# Mutating a minibinder against a Roseivirga LuxR family regulator

The target was a LuxR family transcriptional regulator from Roseivirga.

Target sequence: METSKGLKIFIVEDELIIAESLKLILKSLGYLCVGTTNSILMAESVIQGGEVDLIILDINLNGKNEGIELGKLCHKKKQSFLYITSYSDRDTVIAAKETKPGGYLNKPFTPQDIMIGIEMATINHSEEDSQLLERAVSHLNLSDREMEVLKCFNSRLLTIEIANELSISTNTVKYHLKNLYSKFDVVSRADFLEKLQTMTKEA

Starting minibinder: PPKVTKEQQEELKQMYEKAKQWDKEQKGDKKKAIKKFLKAAKELLDNPTDEKKFQNIKMFYDVVKLVLKEN

The predicted pose of the binder on its target:
């Protein structure tokens, strides 16, 4: 089962050679490039669809700073993203920072620059989701272990994956899940995931 | 806009000749990347007016070179 290496990355870049460089780097690092575009409309559709884990976004798309508007949409949709840029004036940098990207990368970039940018961007997304979940369920007085199991479950990990992540037995995971089902008053995995989604939306 | 300098044109010629050697040696996805480099480099050699394009092409060459070393 190949979950962590399957990070789905989409590229928004109008320069063909830069897009090809990114695709080659992503493949060499074990990531999955699910597509590229230079179209604002296509990029918006991808962001709205919510099917990608990270967007690499050129600030200076098509010779304009249209990437910042896409970054605003990413922020609104809680889509993890990072910017790449050739050069930006102070006002552009300030506007870009307000969209809360996972990182910035200058052109030209190396494979290491991209790897670090991706790692930083995906770590920050996980932290925000964890904090939101903690806030949403704070009234339930979950134990530390219950919270750890809940975070893994909310990330769609299976029982055996949770056991591996937390270095505990699958029977111990099932025990904690049973207690969580009781505390959340749910009877199925689907009901539980739906309830978590509703609670994090309201928080 | 800055043009491609004489030194940059010579460097581009050397990268182009090296990539032609790589094209004969490599297969699959690596060969596809090399062919894309060769096309872009040839176009710039034929019309060396865009220094920004040279920088992007050089970056792509360096990426291909690193990928080939990690065979």
């Amino acid at each position: 089962m190949e979950t962590s290496k399957g990070l789905k990355i989409f590229i928004v870049e109008d320069e063909l050679i830069i897009a090809e460089s990114l695709k080659l780097i992503l493949k060499s690092l074990g990531y999955l490039c699910v597509g590229t575009t230079n179209s604002i409309l296509m990029a918006e559709s991808v962001i709205q669809g919510g099917e990608v884990d990270l967007i690499i976004l050129d600030i200076n798309l098509n010779g304009k700073n249209e990437g910042i508007e896409l970054g605003k949409l990413c922020h609104k949709k809680k889509q993890s993203f990072l910017y790449i840029t050739s050069y930006s004036d102070r006002d552009t940098v300030i506007a870009a920072k307000e969209t809360k990207p996972g990182g910035y990368l200058n052109k030209p970039f190396t494979p290491q620059d991209i790897m670090i940018g991706i790692e930083m961007a995906t770590i920050n997304h996980s932290e925000e989701d964890s904090q939101l979940l903690e806030r949403a369920v704070s009234h339930l007085n979950l134990s530390d272990r219950e919270m750890e199991v809940l975070k893994c479950f909310n990330s769609r990990l299976l029982t055996i994956e949770i056991a591996n992540e937390l270095s505990i037995s699958t029977n111990t995971v099932k025990y904690h899940l049973k207690n969580l089902y009781s505390k959340f008053d749910v009877v199925s995995r689907a009901d539980f995931l739906e309830k978590l989604q509703t609670m994090t939306k309201e928080a | 806009p800055p043009k491609v300098t004489k030194e940059q044109q010579e460097e581009l010629k050397q990268m182009y000749e090296k990539a032609k050697q790589w094209d004969k040696e490599q297969k699959g996805d690596k060969k596809k990347a090399i062919k894309k480099f060769l096309k872009a480099a040839k176009e710039l050699l034929d019309n060396p007016t865009d220094e920004k394009k040279f920088q992007n092409i050089k970056m792509f060459y360096d990426v291909v070179k690193l990928v080939l070393k990690e065979n």

All structures and binding outcomes described here were computational predictions, and none was measured experimentally.

## The binder's second and third helices

The first mutant carried Ala40Tyr/Phe60Ser/Val67Met. In the starting design, which served as the first template, Ala40 on the binder's second helix rested on target Ile17. On the third helix, Phe60 lay across target Ile17, Glu20, Ser21 and Leu24, and Val67 also met Leu24. Placed in the template, the three mutations seemed unfavorable to predicted binding.

The mutant could not be positioned reliably on the target, so its contacts were uncertain. Trading a broad phenyl ring for a small hydroxyl group probably removed useful nonpolar packing, but either of the other mutations could have contributed. The template was kept.

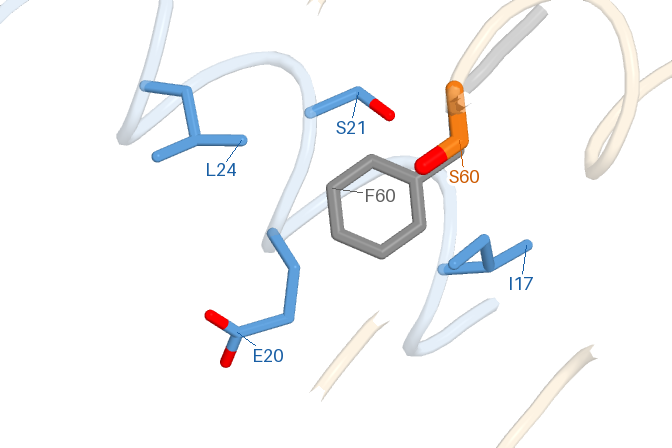
Binder mutation Phe60Ser, with the old side chain in gray, the new one in orange, and target Ile17, Glu20, Ser21 and Leu24 in blue. Dashes in these pictures mark polar contacts in a single prediction; the text goes by what most predictions agree on, which may be fewer bonds.

Next came Lys36Asn/Asn56Val/Leu66Ile. Binder Lys36, on the second helix, formed a salt bridge with target Glu20 while sitting near the like charge of target Lys23. On the third helix, Asn56 touched target Ile18 and Leu66 touched target Pro111. The modelled interaction lost a great deal of strength against the template.

Again no dependable binding arrangement emerged. Asparagine and the beta-branched valine and isoleucine are generally less suited to helices than lysine or leucine, which may have mattered, but the loss could not be assigned to any one mutation.

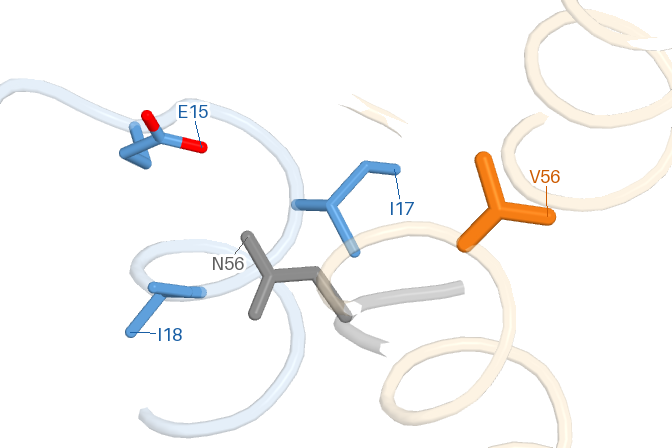
Binder Asn56Val near target Glu15, Ile17 and Ile18, with the mutant overlaid on the template's pose.

Asn56Tyr changed only the binder asparagine that lay against target Ile18. Its consequence for predicted binding was a large improvement, and this mutant became the template.

The tyrosine kept the Ile18 contact and reached on to target Lys107, in a strand, and Pro108, in the adjoining loop. Binder Lys53 also gained a salt bridge with target Glu15. The likely explanation was reach: an aromatic ring can cover a proline and the aliphatic stem of a lysine, surfaces that the short, polar asparagine had left unused.

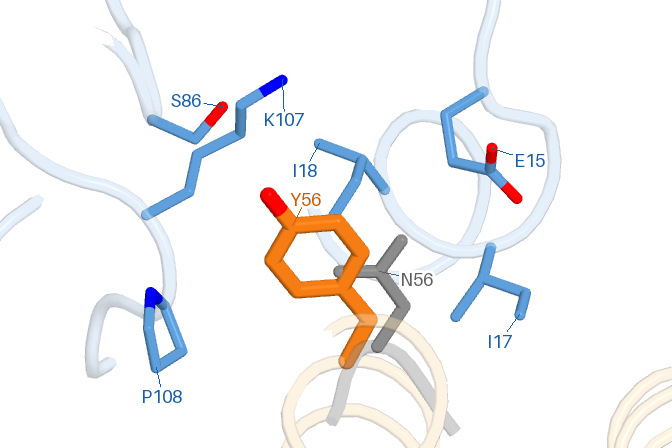
Binder Asn56Tyr among target Glu15, Ile17, Ile18, Ser86, Lys107 and Pro108.

Tyr56Phe/Met59Leu/Val67Thr ran along the binder's third helix. In the template, Tyr56 contacted target Ile18, Lys107 and Pro108, Met59 leaned on the target loop at Pro108 and Phe109, and Val67 only grazed target Leu24 and Ser28. In the predictions, this combination appeared strongly unfavorable to binding.

The mutant's placement was too uncertain to interpret. Although the mutations looked conservative, together they removed the tyrosine hydroxyl, replaced a flexible methionine with a shorter, branched residue, and put a polar group near target Leu24. Any of these might have been costly, so this was no verdict on phenylalanine alone.

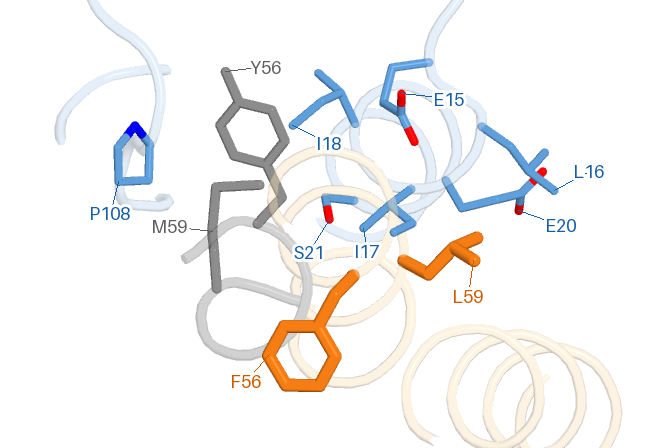
Binder Tyr56Phe/Met59Leu superimposed on the template's pose, with target residues including Ile17, Ile18, Ser21 and Pro108.

## Around target Ile17 and Ile18

Phe60Lys replaced the binder ring that spanned Ile17, Glu20, Ser21 and Leu24 on the target helix. The computed interaction was far weaker than the template's.

There was no trustworthy model of how this mutant sat on the target. A lysine might in principle have paired with target Glu20, but it would also have brought a charge between Ile17 and Leu24. Stripping water from an ammonium group is expensive, and that cost, with the loss of hydrophobic surface, probably accounted for the result.

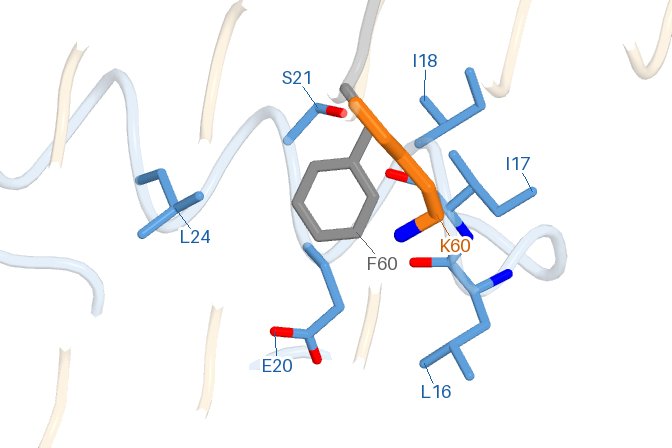
Binder Phe60Lys laid onto the template's pose, beside target residues including Ile17, Glu20, Ser21 and Leu24.

On the binder's second helix, Ala40Glu altered the small side chain that touched target Ile17. Here the consequence was that predicted binding worsened sharply.

Glu40 still touched Ile17, and binder Tyr56 even added a contact with target Glu15, so the contacts alone did not explain the drop. Plausibly, a carboxylate was poorly accommodated against an isoleucine, which could offer it neither a countercharge nor a side-chain hydrogen bond. Alanine stayed.

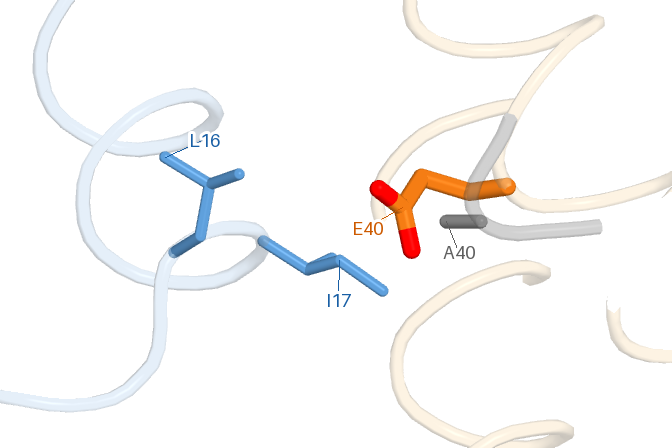
Binder Ala40Glu beside target Leu16 and Ile17.

The next mutant was Lys3Pro/Tyr56Lys/Glu70Gln. Binder Lys3 and Glu70 lay in loops near the chain ends, the former without a consistent target contact and the latter just brushing target Ser28. Tyr56 bridged target Ile18, Lys107 and Pro108. Introduced into the template, the set seemed highly unfavorable to modelled binding.

Lys56 retained Ile18 and formed a salt bridge with target Glu15, but it gave up Lys107 and Pro108, and binder Lys53 lost its own bridge to Glu15. In effect, one ion pair had replaced another while the ring's packing disappeared. Pro3 remained free of the target and Gln70 still brushed Ser28, making position 56 the likeliest cause, although it was not isolated.

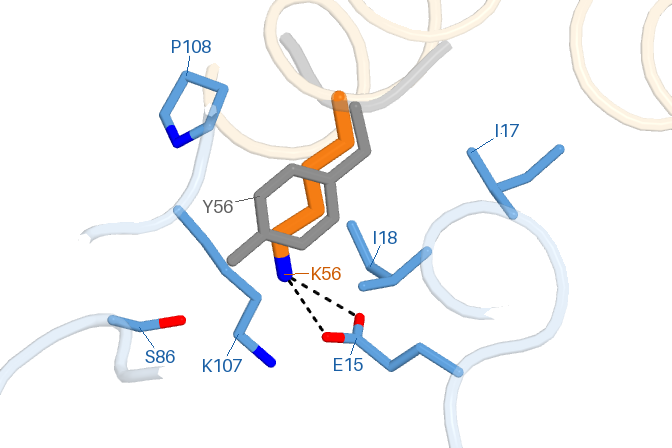
Binder Tyr56Lys with target Glu15, Ile17, Ile18, Ser86, Lys107 and Pro108.

## The flank from target Leu16 to Lys27

Lys36Leu, made in the Asn56Tyr template, replaced the binder lysine that paired with target Glu20 and lay close to target Lys23. The predicted interaction gained strength over the template, and the mutation was carried forward.

Leu36 nestled against target Leu16 and Ile17 while staying in contact with Glu20. An exposed salt bridge often contributes little because water competes for both partners, and this one may have been further offset by repulsion from Lys23. Leucine probably helped by removing that repulsion and covering nonpolar surface.

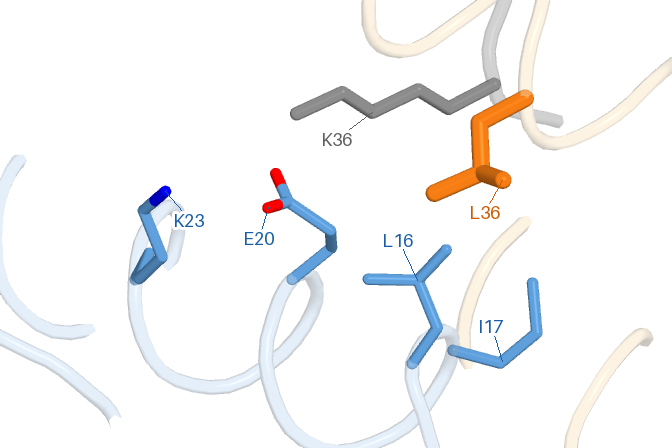
Binder Lys36Leu opposite target Leu16, Ile17, Glu20 and Lys23.

Leu36Gln then put a neutral, polar side chain where the binder leucine had met target Leu16, Ile17 and Glu20. With this mutation, computed binding worsened.

Gln36 held on to Glu20 alone. Since glutamine, like leucine, carries no charge to repel target Lys23, the comparison suggested that relief of repulsion was not the whole of leucine's advantage, and that hydrophobic contact mattered too. The template kept Leu36.

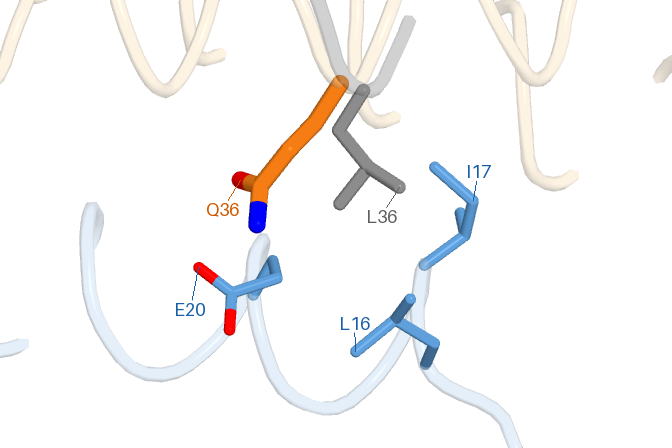
Binder Leu36Gln next to target Leu16, Ile17 and Glu20.

In Asp29Glu/Thr49Asn/Lys65Met, only the first position had a steady partner: Asp29, on the binder's second helix, formed a salt bridge with target Lys27. Binder Thr49 lay in a loop and Lys65 on the third helix. These mutations seemed inconsequential for predicted binding and were not retained.

Glu29 preserved the salt bridge, and neither Asn49 nor Met65 took up a lasting contact. The flexible target lysine could presumably accommodate an acid longer by one methylene group.

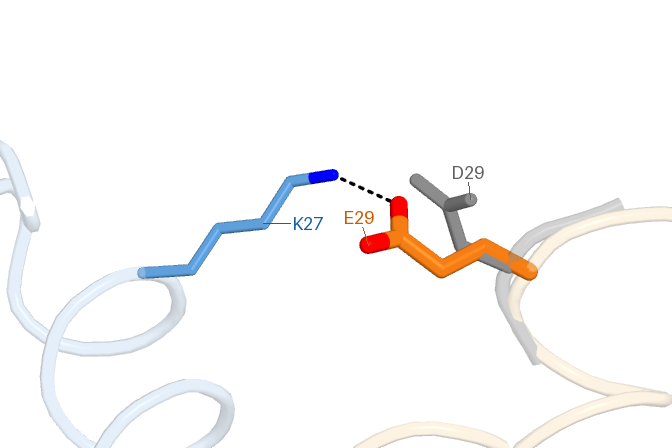
Binder Asp29Glu and target Lys27.

## The patch at target Leu16, Ile17 and Ile18

Tyr56Val shortened the binder side chain that, in the current template, lay against target Ile18 and Lys107. The mutant's modelled interaction lost strength against the template.

Val56 touched target Ile17 and Ile18 but fell short of Lys107. Hydrophobic character alone was apparently not enough to match tyrosine. As with asparagine and lysine at this position, the poorer prediction went with a side chain that did not join the target helix to the neighboring strand.

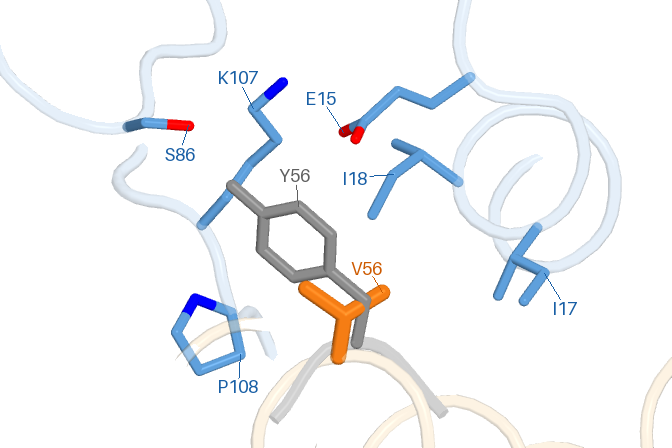
Binder Tyr56Val surrounded by target Glu15, Ile17, Ile18, Ser86, Lys107 and Pro108.

Leu36Ile exchanged the binder leucine facing target Leu16, Ile17 and Glu20 for its isomer. In this case predicted binding held, and the template stayed as it was.

Ile36 kept Leu16 and Glu20 but no longer met Ile17. Set beside the glutamine mutant, this suggested that the position benefited from an aliphatic side chain able to reach target Leu16, and that the exact branching mattered little.

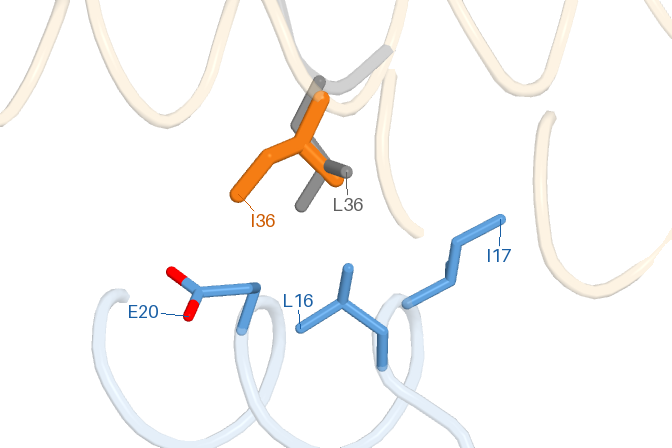
Binder Leu36Ile with target Leu16, Ile17 and Glu20.

Ala40Pro returned to the second-helix alanine resting on target Ile17. Once in the template, it appeared very unfavorable to computed binding.

Pro40 maintained the Ile17 contact, but binder Leu36, one turn earlier, lost touch with target Leu16. Proline lacks the amide hydrogen that would normally bond to the carbonyl of residue 36, so a local distortion of the helix was a reasonable explanation. Compactness was evidently not enough if the residue did not also suit the backbone.

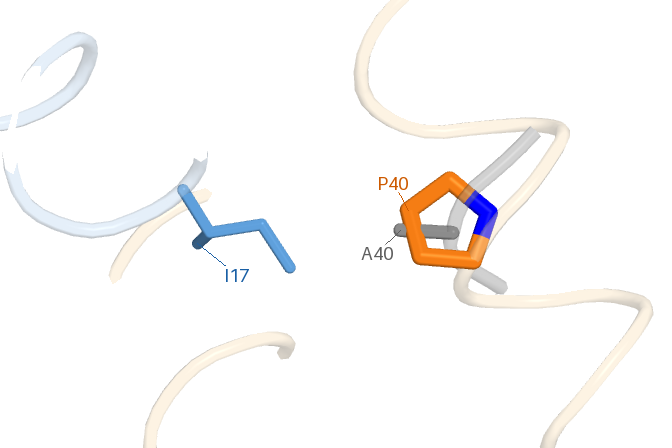
Binder Ala40Pro alongside target Ile17.

## Around target Ser21, Leu24 and Ile25

Val63Ala/Val64Ile/Asn71Gln altered the binder's C-terminal end. On the third helix, Val63 contacted target Leu24 and Ile25, and Val64 lightly touched Leu24. The terminal Asn71 had no persistent partner. The interaction was predicted to gain strength over the template, and all three mutations were carried forward.

Ala63 kept Leu24 and Ile25 and added target Ser21, while Ile64 remained marginal and Gln71 unengaged. Elsewhere, binder Tyr56 regained target Pro108, binder Leu66 reached target Ser28, and binder Val67 settled against target Leu24. A smaller, helix-favoring residue at position 63 may have let the whole helix seat more closely, though no mutant separated its effect from the other two.

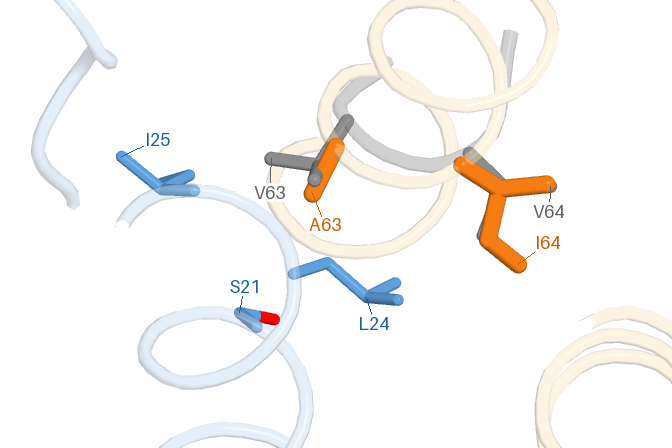
Binder Val63Ala/Val64Ile facing target Ser21, Leu24 and Ile25.

Phe60Leu substituted an aliphatic side chain for the binder ring lying over target Ile17, Glu20, Ser21 and Leu24. The consequence was that modelled binding stayed about level, and phenylalanine was retained.

Leu60 lost Leu24 but kept the other partners and made a backbone hydrogen bond with target Ser21. Binder Ala33 gained a contact with target Glu20, as did binder Met59 with target Ser21, perhaps compensating for the smaller side chain. Given the result with lysine, the position seemed to need hydrophobic bulk more than aromaticity.

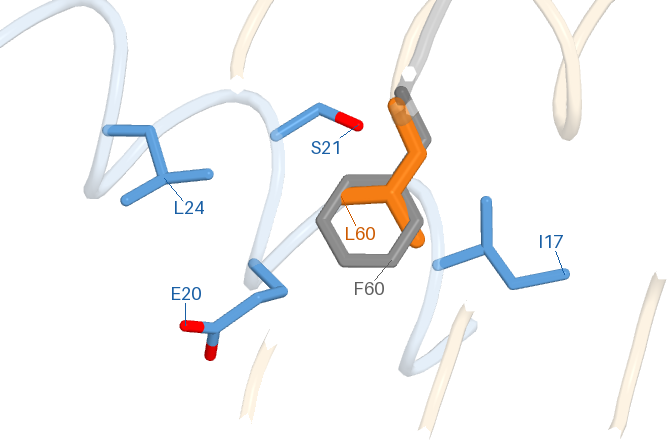
Binder Phe60Leu over target Ile17, Glu20, Ser21 and Leu24.

## The interface as a whole

The best design carried Lys36Leu/Asn56Tyr/Val63Ala/Val64Ile/Asn71Gln. It was predicted to bind far better than the starting minibinder, and its interface was modelled with confidence.

Final sequence: PPKVTKEQQEELKQMYEKAKQWDKEQKGDKKKAIKLFLKAAKELLDNPTDEKKFQYIKMFYDAIKLVLKEQ

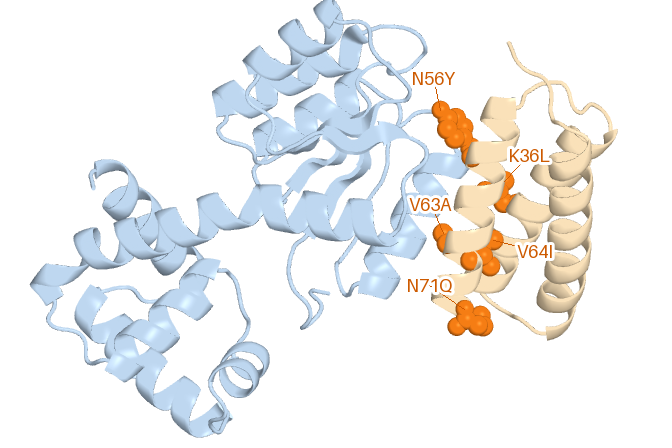
The final complex, with the target in pale blue, the binder in pale orange, and side chains that differ from the starting design as orange spheres.

The predictions favored a largely nonpolar binder face covering the target helix from Leu16 to Ser28 and extending to the segment from Lys107 to Pro111. The clearest preference was for tyrosine at binder position 56, linking target Ile18 with Lys107 and Pro108. Position 60 was suited by phenylalanine or leucine over the target helix, and position 36 by leucine or isoleucine against target Leu16. Alanine was preferred at position 40, opposite target Ile17, and was part of a favorable combination at position 63. Binder Ala33, Gln55, Met59, Leu66 and Val67 completed the interface, though none was tested alone.

The predictions argued against lysine at binder position 60, glutamate or proline at 40, lysine or glutamine at 36, and short side chains at 56. At positions 36 and 56, designs that covered the target's nonpolar surface with well-fitted side chains were expected to bind better than those that formed salt bridges with its nearby glutamates.